# Study questions on a helical minibinder for protein E6

A phenylalanine on one helix of the target gives this site its character: an aromatic, greasy spot in a neighborhood rich in arginine and lysine. The target is protein E6, a papillomavirus protein best known for promoting the breakdown of p53. The binder is a 91-residue helical minibinder. Structures and outcomes alike are computed: each effect is a structure prediction model's judgment of the interface, and no experiment has confirmed any of them.

Target, protein E6: MARFEDPTRRPYKLPDLCTELNTSLQDIEITCVYCKTVLELTEVFEFAFKDLFVVYRDSIPHAACHKCIDFYSRIRELRHYSDSVYGDTLEKLTNTGLYNLLIRCLRCQKPLNPAEKLRHLNEKRRFHNIAGHYRGQCHSCCNRARQERLQRRRETQV

Starting binder: MLLPRLSKKERKFFKKKFKKMLKKILGMSPEERKKYIDKVLDKFHEEILKIFPDLSESEAEQLLFELLNEAMDESDFNFPKFKLKLKKKKK

The predicted pose of the binder on its target:
């Protein structure tokens, strides 16, 4: 992987890194900043889709794999959770409309879309403060959690 | 790189200690919780390196975090949910 010695000339988004390296998301080989494994093709595309930041270590660019995103999101929650608020309270605290706030999923770090934010209002779900950043739940992570709860219920009804 | 495998007994030991930590932190302030978690992680990081002295610092950390995540899964741990339940009971 090429080195980027000058921090002011570093690409911080994966598509921009591909452009700088004259390659594509399909062809780039990039390692996880945490576990140092090479990202799978699906992980490369999802990192770019989530609009996550490329991280530099020793001037070498890295991304993060699915496993480490989940691991470190859970550890960050454990270490840094402070409070939970409803969306209307969050708007008051930030003096910003909910649809103008960047709010990422607690588990997968994907930015929430308007429908996902609206779901929090309609279902009276809270946003959770993790190290000063309010997090919510994306539809995919919500569906996974719901399915896990249903499976546990079936296992206990035998 | 393939991480080495802890024995069944060793995995149970670390996971049991992590489950105890998870219960204890529910009563702590955010500052106390962060300090306590960091102390436990540092201690177990040292213990992992004693078992596997050829591991790098990052490899030992990765193994440790796998064990912590397993303990959280086995306990069905959800930190914001448990904190909200504690507030509800105080009312």
């Amino acid at each position: 992987m090429a080195r980027f010695e000058d921090p002011t000339r570093r690409p911080y988004k994966l598509p921009d890194l591909c452009t700088e390296l004259n390659t594509s998301l399909q062809d780039i080989e990039i390692t996880c900043v945490y576990c140092k494994t090479v990202l799978e093709l699906t992980e490369v595309f999802e990192f770019a889709f989530k609009d996550l930041f490329v991280v530099y270590r020793d001037s070498i660019p890295h991304a993060a794999c699915h496993k480490c995103i989940d691991f470190y999101s859970r550890i960050r929650e454990l270490r840094h959770y402070s409070d939970s608020v409803y969306g209307d309270t969050l708007e008051k605290l930030t003096n910003t409309g909910l649809y103008n706030l960047l709010i990422r999923c607690l588990r997968c770090q994907k930015p929430l879309n308007p429908a996902e934010k609206l779901r929090h209002l309609n279902e009276k779900r809270r946003f959770h403060n993790i190290a000063g950043h309010y997090r919510g739940q994306c539809h995919s992570c919500c569906n996974r959690a719901r399915q896990e709860r249903l499976q546990r219920r079936r296992e206990t009804q035998v | 790189m393939l991480l080495p495998r802890l024995s069944k007994k060793e995995r149970k030991f670390f996971k049991k200690k992590f489950k105890k930590m998870l219960k204890k932190i529910l009563g702590m302030s955010p500052e106390e919780r962060k300090k306590y978690i960091d102390k436990v992680l540092d201690k177990f990081h040292e213990e992992i390196l004693k078992i596997f002295p050829d591991l790098s610092e990052s490899e030992a950390e990765q193994l440790l975090f796998e064990l912590l995540n397993e303990a959280m899964d086995e306990s069905d741990f959800n930190f914001p949910k448990f904190k909200l339940k504690l507030k509800k009971k105080k009312k």

The phenylalanine is target F71. Around it on the target lie K67, Y72, R74, I75, E77, L78 and R79, with Y81, R126 and H128 further along the site. In the starting model, the binder's helix 2 lies by L78 and R79, helix 3 covers F71, Y72 and R74, and helix 4 reaches Y81 and H128. The starting binder is the first parent; a mutant replaces it only if it is predicted to bind better.

1. Does L68M + D76E + F79K impair binding of this binder to the target? Yes, binding is predicted to be badly impaired, and the parent stays. In the parent, L68 on helix 3 rests against target I75, D76 in the loop forms a salt bridge with R152, and F79 on helix 4 covers L78 and Y81. The mutant has no reliably predicted placement, so its new contacts can't be read. F79K is the sharpest chemical change, since it puts a charge where an aromatic ring met greasy surface, but the three substitutions can't be separated.

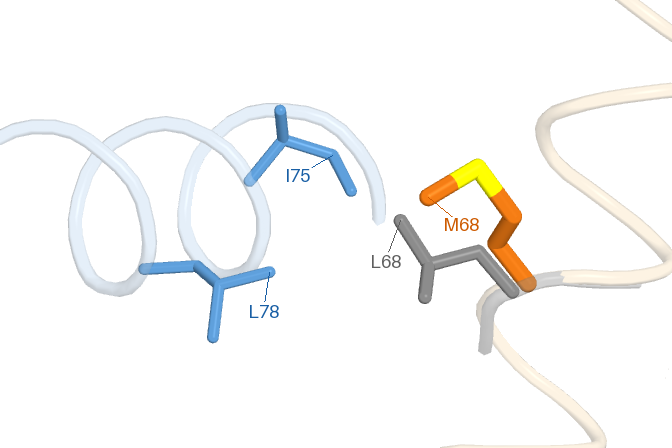
Close-up of L68M, with the mutant laid onto the earlier design's pose: old side chain gray, new one orange, and target residues I75 and L78 blue. In every panel, a dashed line is a polar contact in that particular model; the text goes by what most predictions agree on, which may be fewer bonds.

2. Tell me plainly whether D38Y + E66D + F79Y helps or harms the binder's binding. It harms it, by a large predicted margin, so the parent is unchanged. D38 on helix 2 pairs with target R79, and E66 on helix 3 pairs with K67 while also lying against F71. Tyrosine at 38 gives up the negative charge that suits R79, a plausible part of the loss. E66D keeps its charge on a shorter side chain, and F79Y keeps its ring. The model can't place this mutant with confidence, so the blame stays shared.

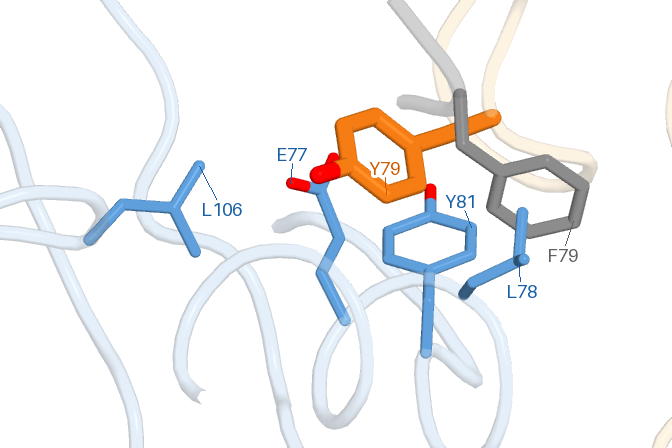
Close-up of F79Y, with the mutant laid onto the earlier design's pose, showing target residues E77, L78, Y81 and L106.

3. Kindly let me know what you would expect L22Q + D76N + F77L to do to the strength of binding, if anything. Weaken it greatly, according to the prediction; the parent stays. Both L22 on helix 1 and F77 in the loop cover target L78, while D76 pairs with R152. The mutant puts a polar amide at 22, a smaller greasy side chain at 77 and a neutral one at 76. Less greasy cover for L78 and a lost charge pair may both contribute, though no trustworthy pose emerges to show it.

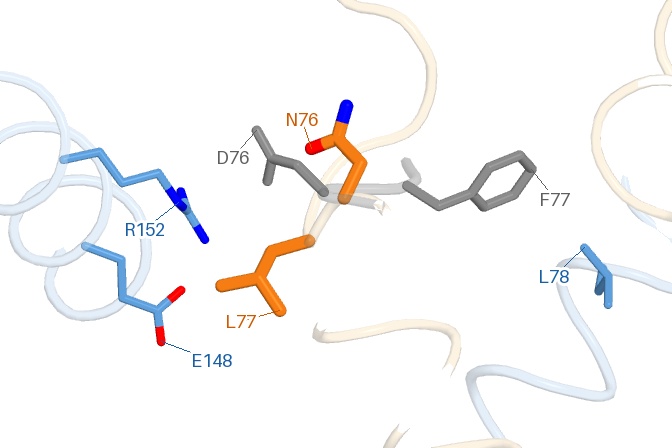
Close-up of F77L and D76N, with the mutant laid onto the earlier design's pose, showing target residues L78, E148 and R152.

4. Which direction does binding move with P30L + F65Q + E66Y? Upward, in the prediction, and all three substitutions carry forward into a new parent. P30 on helix 2 made only slight contact with the target; L30 now lies against H80. On helix 3, F65 covered Y72 and I75, whereas Q65 lies on F71. Y66 loses the contacts E66 had with K67 and F71, including the salt bridge. Meanwhile S58 gains a hydrogen bond to the backbone of C35, and L68 moves from I75 to F71. The new contacts may outweigh the lost charge pair, but the gain belongs to the trio.

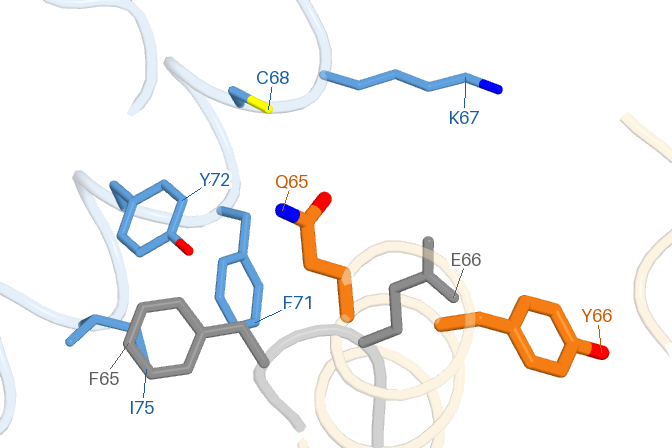
Close-up of F65Q and E66Y, showing target residues K67, C68, F71, Y72 and I75.

5. Say what L68G + F79Y + P80L does to the interaction with the target. Nothing notable; the predicted interaction holds at about the same strength, and the parent is kept. This is surprising on paper: G68 has almost no contact with F71, and neither Y79 nor L80 keeps a steady contact, although F79 and P80 had covered L78, Y81, E77 and H128 between them. Elsewhere, E61 now lies against Y72, and L64 and M72 against F71. These gains on helix 3 may offset the losses.

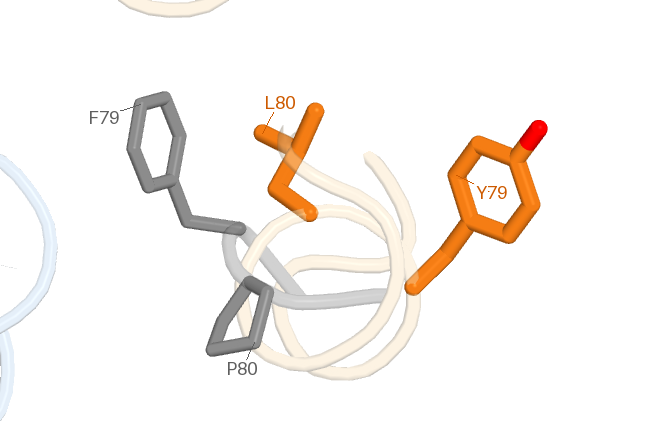
Close-up of P80L and F79Y, with the old binder laid onto the new pose; no target residue is close enough to be drawn.

6. My supervisor asked me to check this, so I would be grateful for your help: is the N69I version of the binder a better binder than the parent? No, it is predicted to be a poorer one, and the parent stays. N69 on helix 3 hydrogen-bonds to target R74. I69 touches more greasy surface, at F71 and I75 as well as R74, but its side chain can't hydrogen-bond. The hydrogen bonds from S58 to the C35 backbone and from E61 to Y72 disappear too. Losing polar contacts probably costs more than the added greasy contact returns.

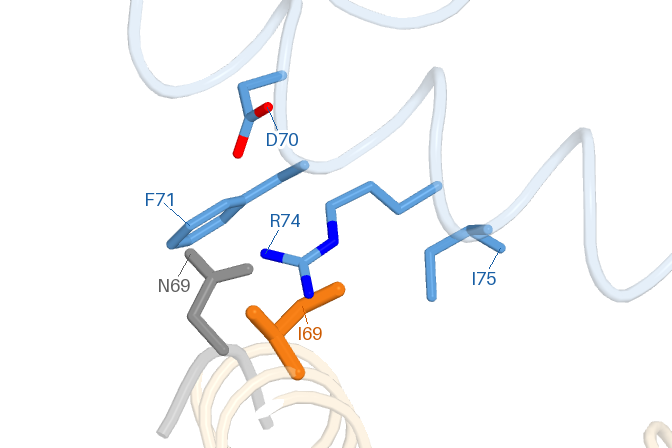
Close-up of N69I, showing target residues D70, F71, R74 and I75.

7. Does L84I impair binding of this binder to the target? No; predicted binding is left intact, about level with the parent, which is retained. L84 on helix 4 touches target S84 and R126, and I84 keeps only the R126 contact. The two side chains are equally greasy and the same size, which fits so small an effect.

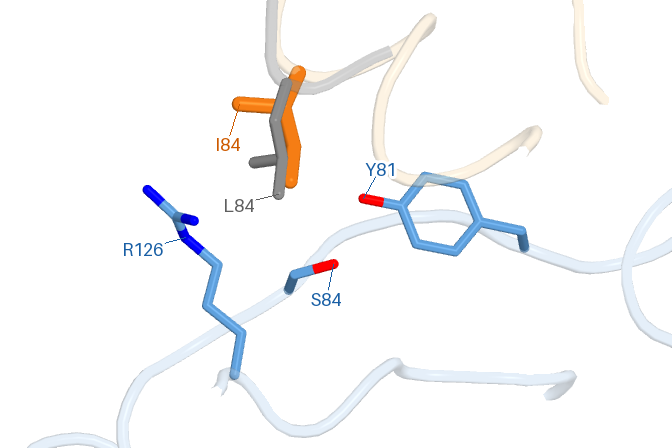
Close-up of L84I, showing target residues Y81, S84 and R126.

8. Tell me plainly whether E61R helps or harms the binder's binding. It harms it, and the predicted loss is large; the parent stays. E61 on helix 3 hydrogen-bonds to target Y72, while R61 only grazes Y34 and Y72. The hydrogen bond from S58 to the C35 backbone goes as well. L68 and M72 pick up contact with L78, and N69 with R74, without rescuing the mutant. Swapping an acid for a longer, positively charged side chain probably disrupts this polar corner.

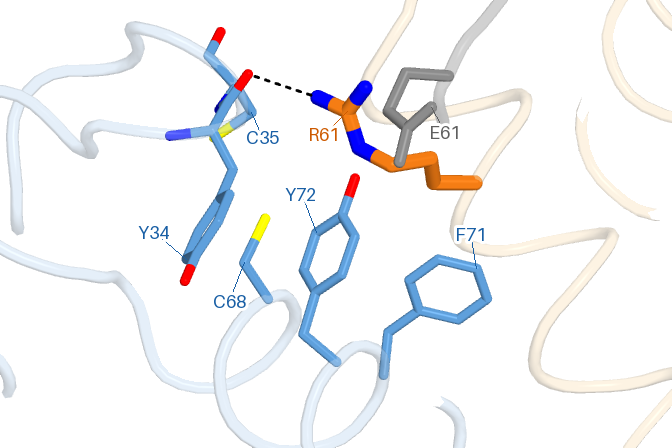
Close-up of E61R, showing target residues Y34, C35, C68, F71 and Y72.

9. Kindly let me know what you would expect L41F + Q65E + E70I to do to the strength of binding, if anything. Weaken it greatly, the prediction says, so the parent remains. The whole pose shifts. F41 on helix 2 brushes R79 instead of I75, E65 on helix 3 leaves F71 for I75, and I70 loses the slight contact E70 had with R152. The hydrogen bonds made by S58 and E61 vanish. One possible factor is the bulkier ring at 41, but the trio doesn't isolate it.

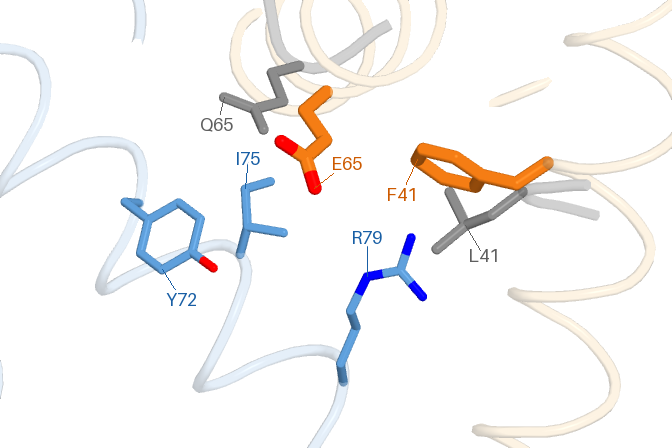
Close-up of Q65E and L41F, with the old binder laid onto the new pose, showing target residues Y72, I75 and R79.

10. Which direction does binding move with L41I + M72E + P80I? Downward, by prediction, and the parent holds its place. Yet the contacts look respectable: I41 lies on target I75, E72 swaps M72's packing against R74 for a salt bridge, and I80 keeps E77, Y81 and H128 while adding L106. Nothing in these contacts explains the loss, a reminder that a longer contact list doesn't guarantee a better mutant.

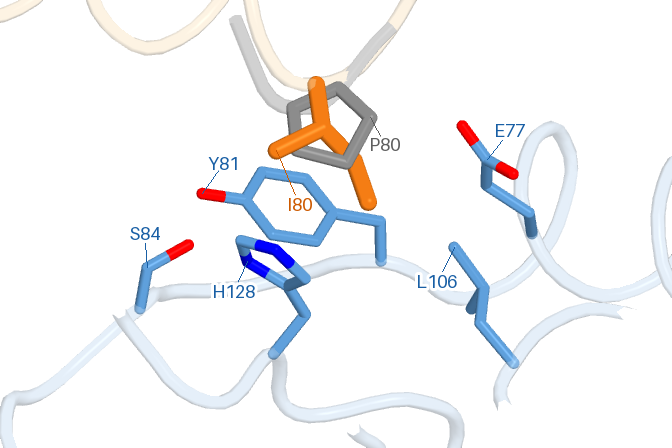
Close-up of P80I, showing target residues E77, Y81, S84, L106 and H128.

11. Say what E61M + D76W + K83L does to the interaction with the target. It loosens the interaction, with a large predicted loss, and the parent stays. M61 gives up the hydrogen bond to Y72 and hardly meets it. In this parent D76 pairs with target R149; W76 only skims R74 and R107. L83 on helix 4 still covers Y81, as K83 did. Helix 1 also loses the contacts of L22 and I25 with L78. Two polar or charged partnerships are gone, a likely reason, though the shares are unknown.

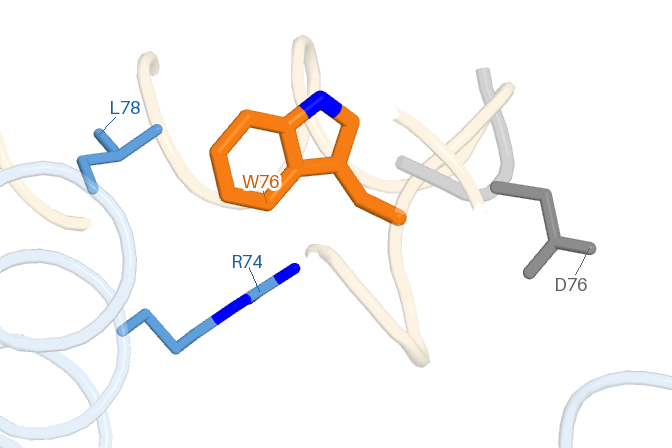
Close-up of D76W, with the old binder laid onto the new pose, showing target residues R74 and L78.

12. My supervisor asked me to check this, so I would be grateful for your help: is the E61I version of the binder a better binder than the parent? No, it's predicted to be a poorer binder, so the parent is kept. I61 settles against target C35, C68 and F71, but can't replace E61's hydrogen bond to Y72. S58 now touches C35 without its backbone hydrogen bond, and P80 loses E77 and Y81. Greasy contact seems a poor substitute for polar contact here.

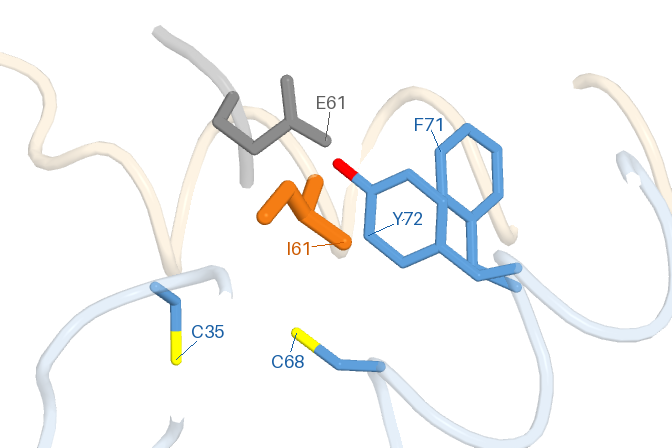
Close-up of E61I, showing target residues C35, C68, F71 and Y72.

13. Does R33D impair binding of this binder to the target? Yes, severely, in the prediction; the parent stays. R33 on helix 2 hydrogen-bonds to the backbone of target L78 and Y81 and also lies against L78. Aspartate is much shorter and oppositely charged, so it probably can't take over that role. The model finds no dependable pose for the mutant.

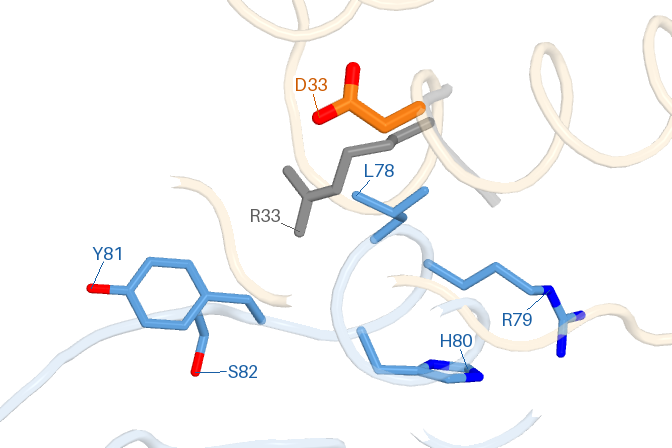
Close-up of R33D, with the mutant laid onto the earlier design's pose, showing target residues L78, R79, H80, Y81 and S82.

14. Tell me plainly whether R33E helps or harms the binder's binding. It harms it, again with a large predicted loss, and the parent is unchanged. Glutamate is longer than aspartate but still reverses the charge of R33, whose hydrogen bonds to the L78 and Y81 backbone are at stake. The extra length isn't enough to give a confident placement, which suggests that arginine's own chemistry matters here.

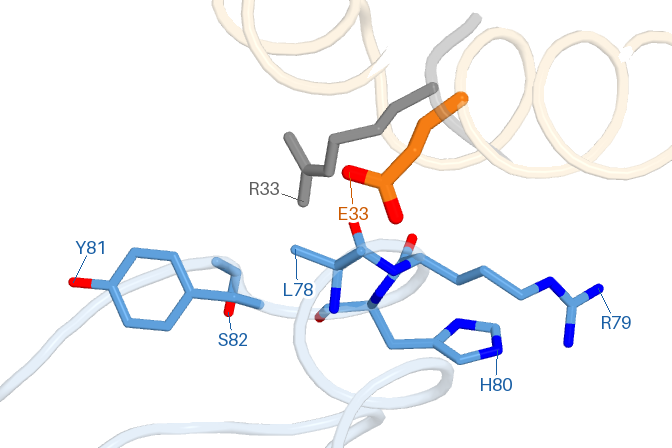
Close-up of R33E, with the mutant laid onto the earlier design's pose, showing target residues L78, R79, H80, Y81 and S82.

15. Kindly let me know what you would expect P80E to do to the strength of binding, if anything. Strengthen it, by prediction, so P80E joins the parent. P80 on helix 4 covered target E77, Y81 and H128; E80 merely grazes R126 and H128. An acid near basic R126 is a reasonable charge match, though so light a contact may not account for the gain. Elsewhere, E61 now lies against C35 and Y72 and M72 against F71, while I25 and L84 lose their contacts.

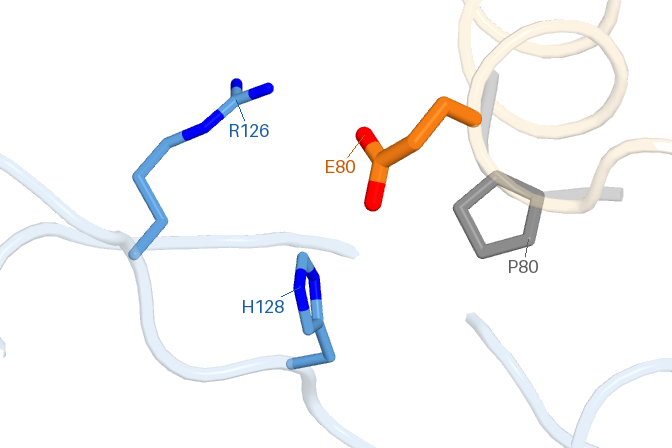
Close-up of P80E, with the old binder laid onto the new pose, showing target residues R126 and H128.

16. Which direction does binding move with N69L + D73R + D76G? Upward, the model predicts, and all three substitutions enter the parent. L69 trades N69's hydrogen bond to R74 for contact with F71, a good match of greasy surfaces. R73 gives up D73's salt bridge with R74 and lies along R152 despite the like charges. Position 76 touches nothing steadily before or after. L64 also reaches F71, L41 reaches I75 and K83 reaches E77. Greasy cover over F71 may help, but the trio shares the credit.

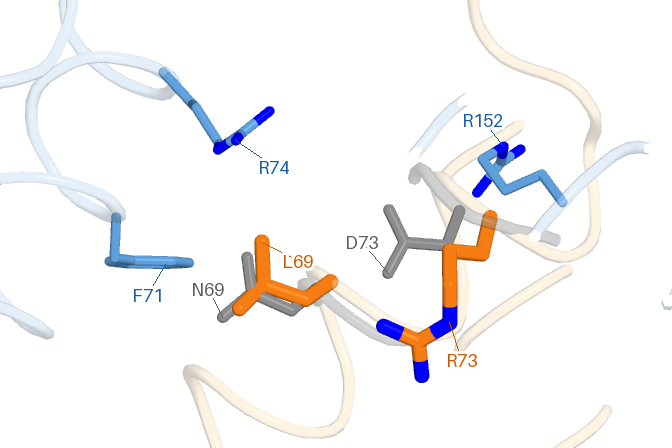
Close-up of N69L and D73R, showing target residues F71, R74 and R152.

17. Say what S58Y does to the interaction with the target. It loosens the interaction, in the prediction, and the parent stands. S58 at helix 3 hydrogen-bonds to the backbone of target C35. Y58 lies against C35 and K36 instead, and E61 loses its contact with Y72. The larger ring probably crowds out a neat polar contact.

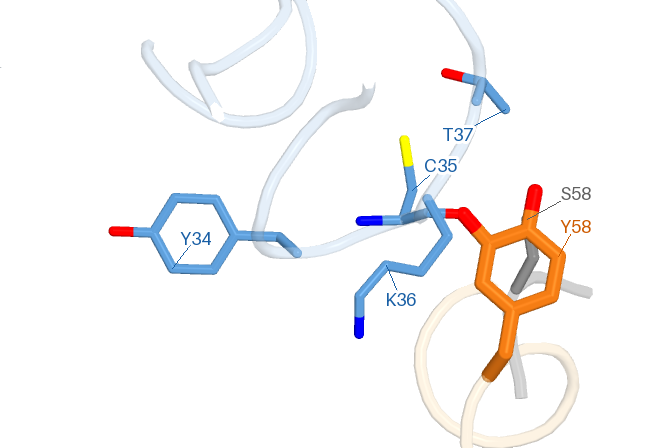
Close-up of S58Y, showing target residues Y34, C35, K36 and T37.

The best design overall is therefore the parent left standing, carrying P30L, F65Q, E66Y, N69L, D73R, D76G and P80E. It is predicted to bind far better than the starting binder.

Final binder: MLLPRLSKKERKFFKKKFKKMLKKILGMSLEERKKYIDKVLDKFHEEILKIFPDLSESEAEQLLQYLLLEAMRESGFNFEKFKLKLKKKKK

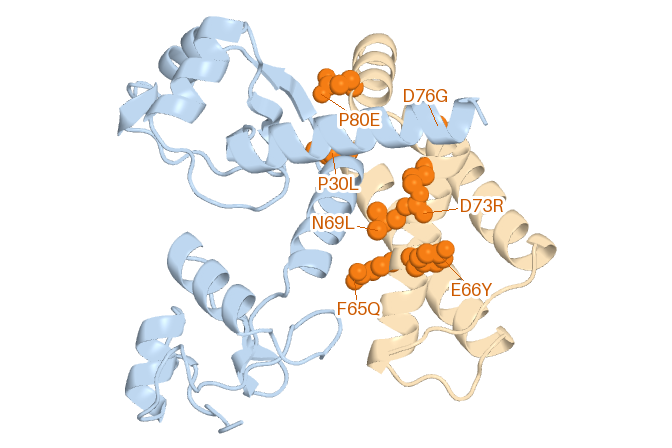
The whole final complex, with the target pale blue, the binder pale orange, and the side chains that differ from the start shown as orange spheres.

What does this target want from a binder? The predictions favor three things.

First, keep the polar anchors. Position 33 wants arginine, facing the backbone of target L78 and Y81; both acids fail there. Position 61 wants glutamate for Y72: isoleucine and arginine each lose on their own, and methionine sits in a losing trio. Position 58 favors small, polar serine beside C35. D38 pairs with R79 and is best kept, although its only replacement was tested in company.

Second, cover the greasy patches. In the final model, L64, Q65, L68 and L69 gather on F71, while I37, F77, F79 and F82 meet L78. Position 69 needs care: isoleucine alone hurts, whereas leucine arrives in a winning trio on a later parent. Position 68 may be more forgiving, as glycine there belongs to a trio that breaks even.

Third, treat helix 4 as adjustable. At 80, glutamate helps by itself, while leucine comes in a neutral trio and isoleucine in a losing one. At 84, leucine and isoleucine are equivalent.

Avoid acids at 33, and avoid trading the hydrogen bonds at 58 and 61 for bulk or grease. Don't judge by charge pairs alone, either: two winning trios gave up a salt bridge, and a losing one gained one.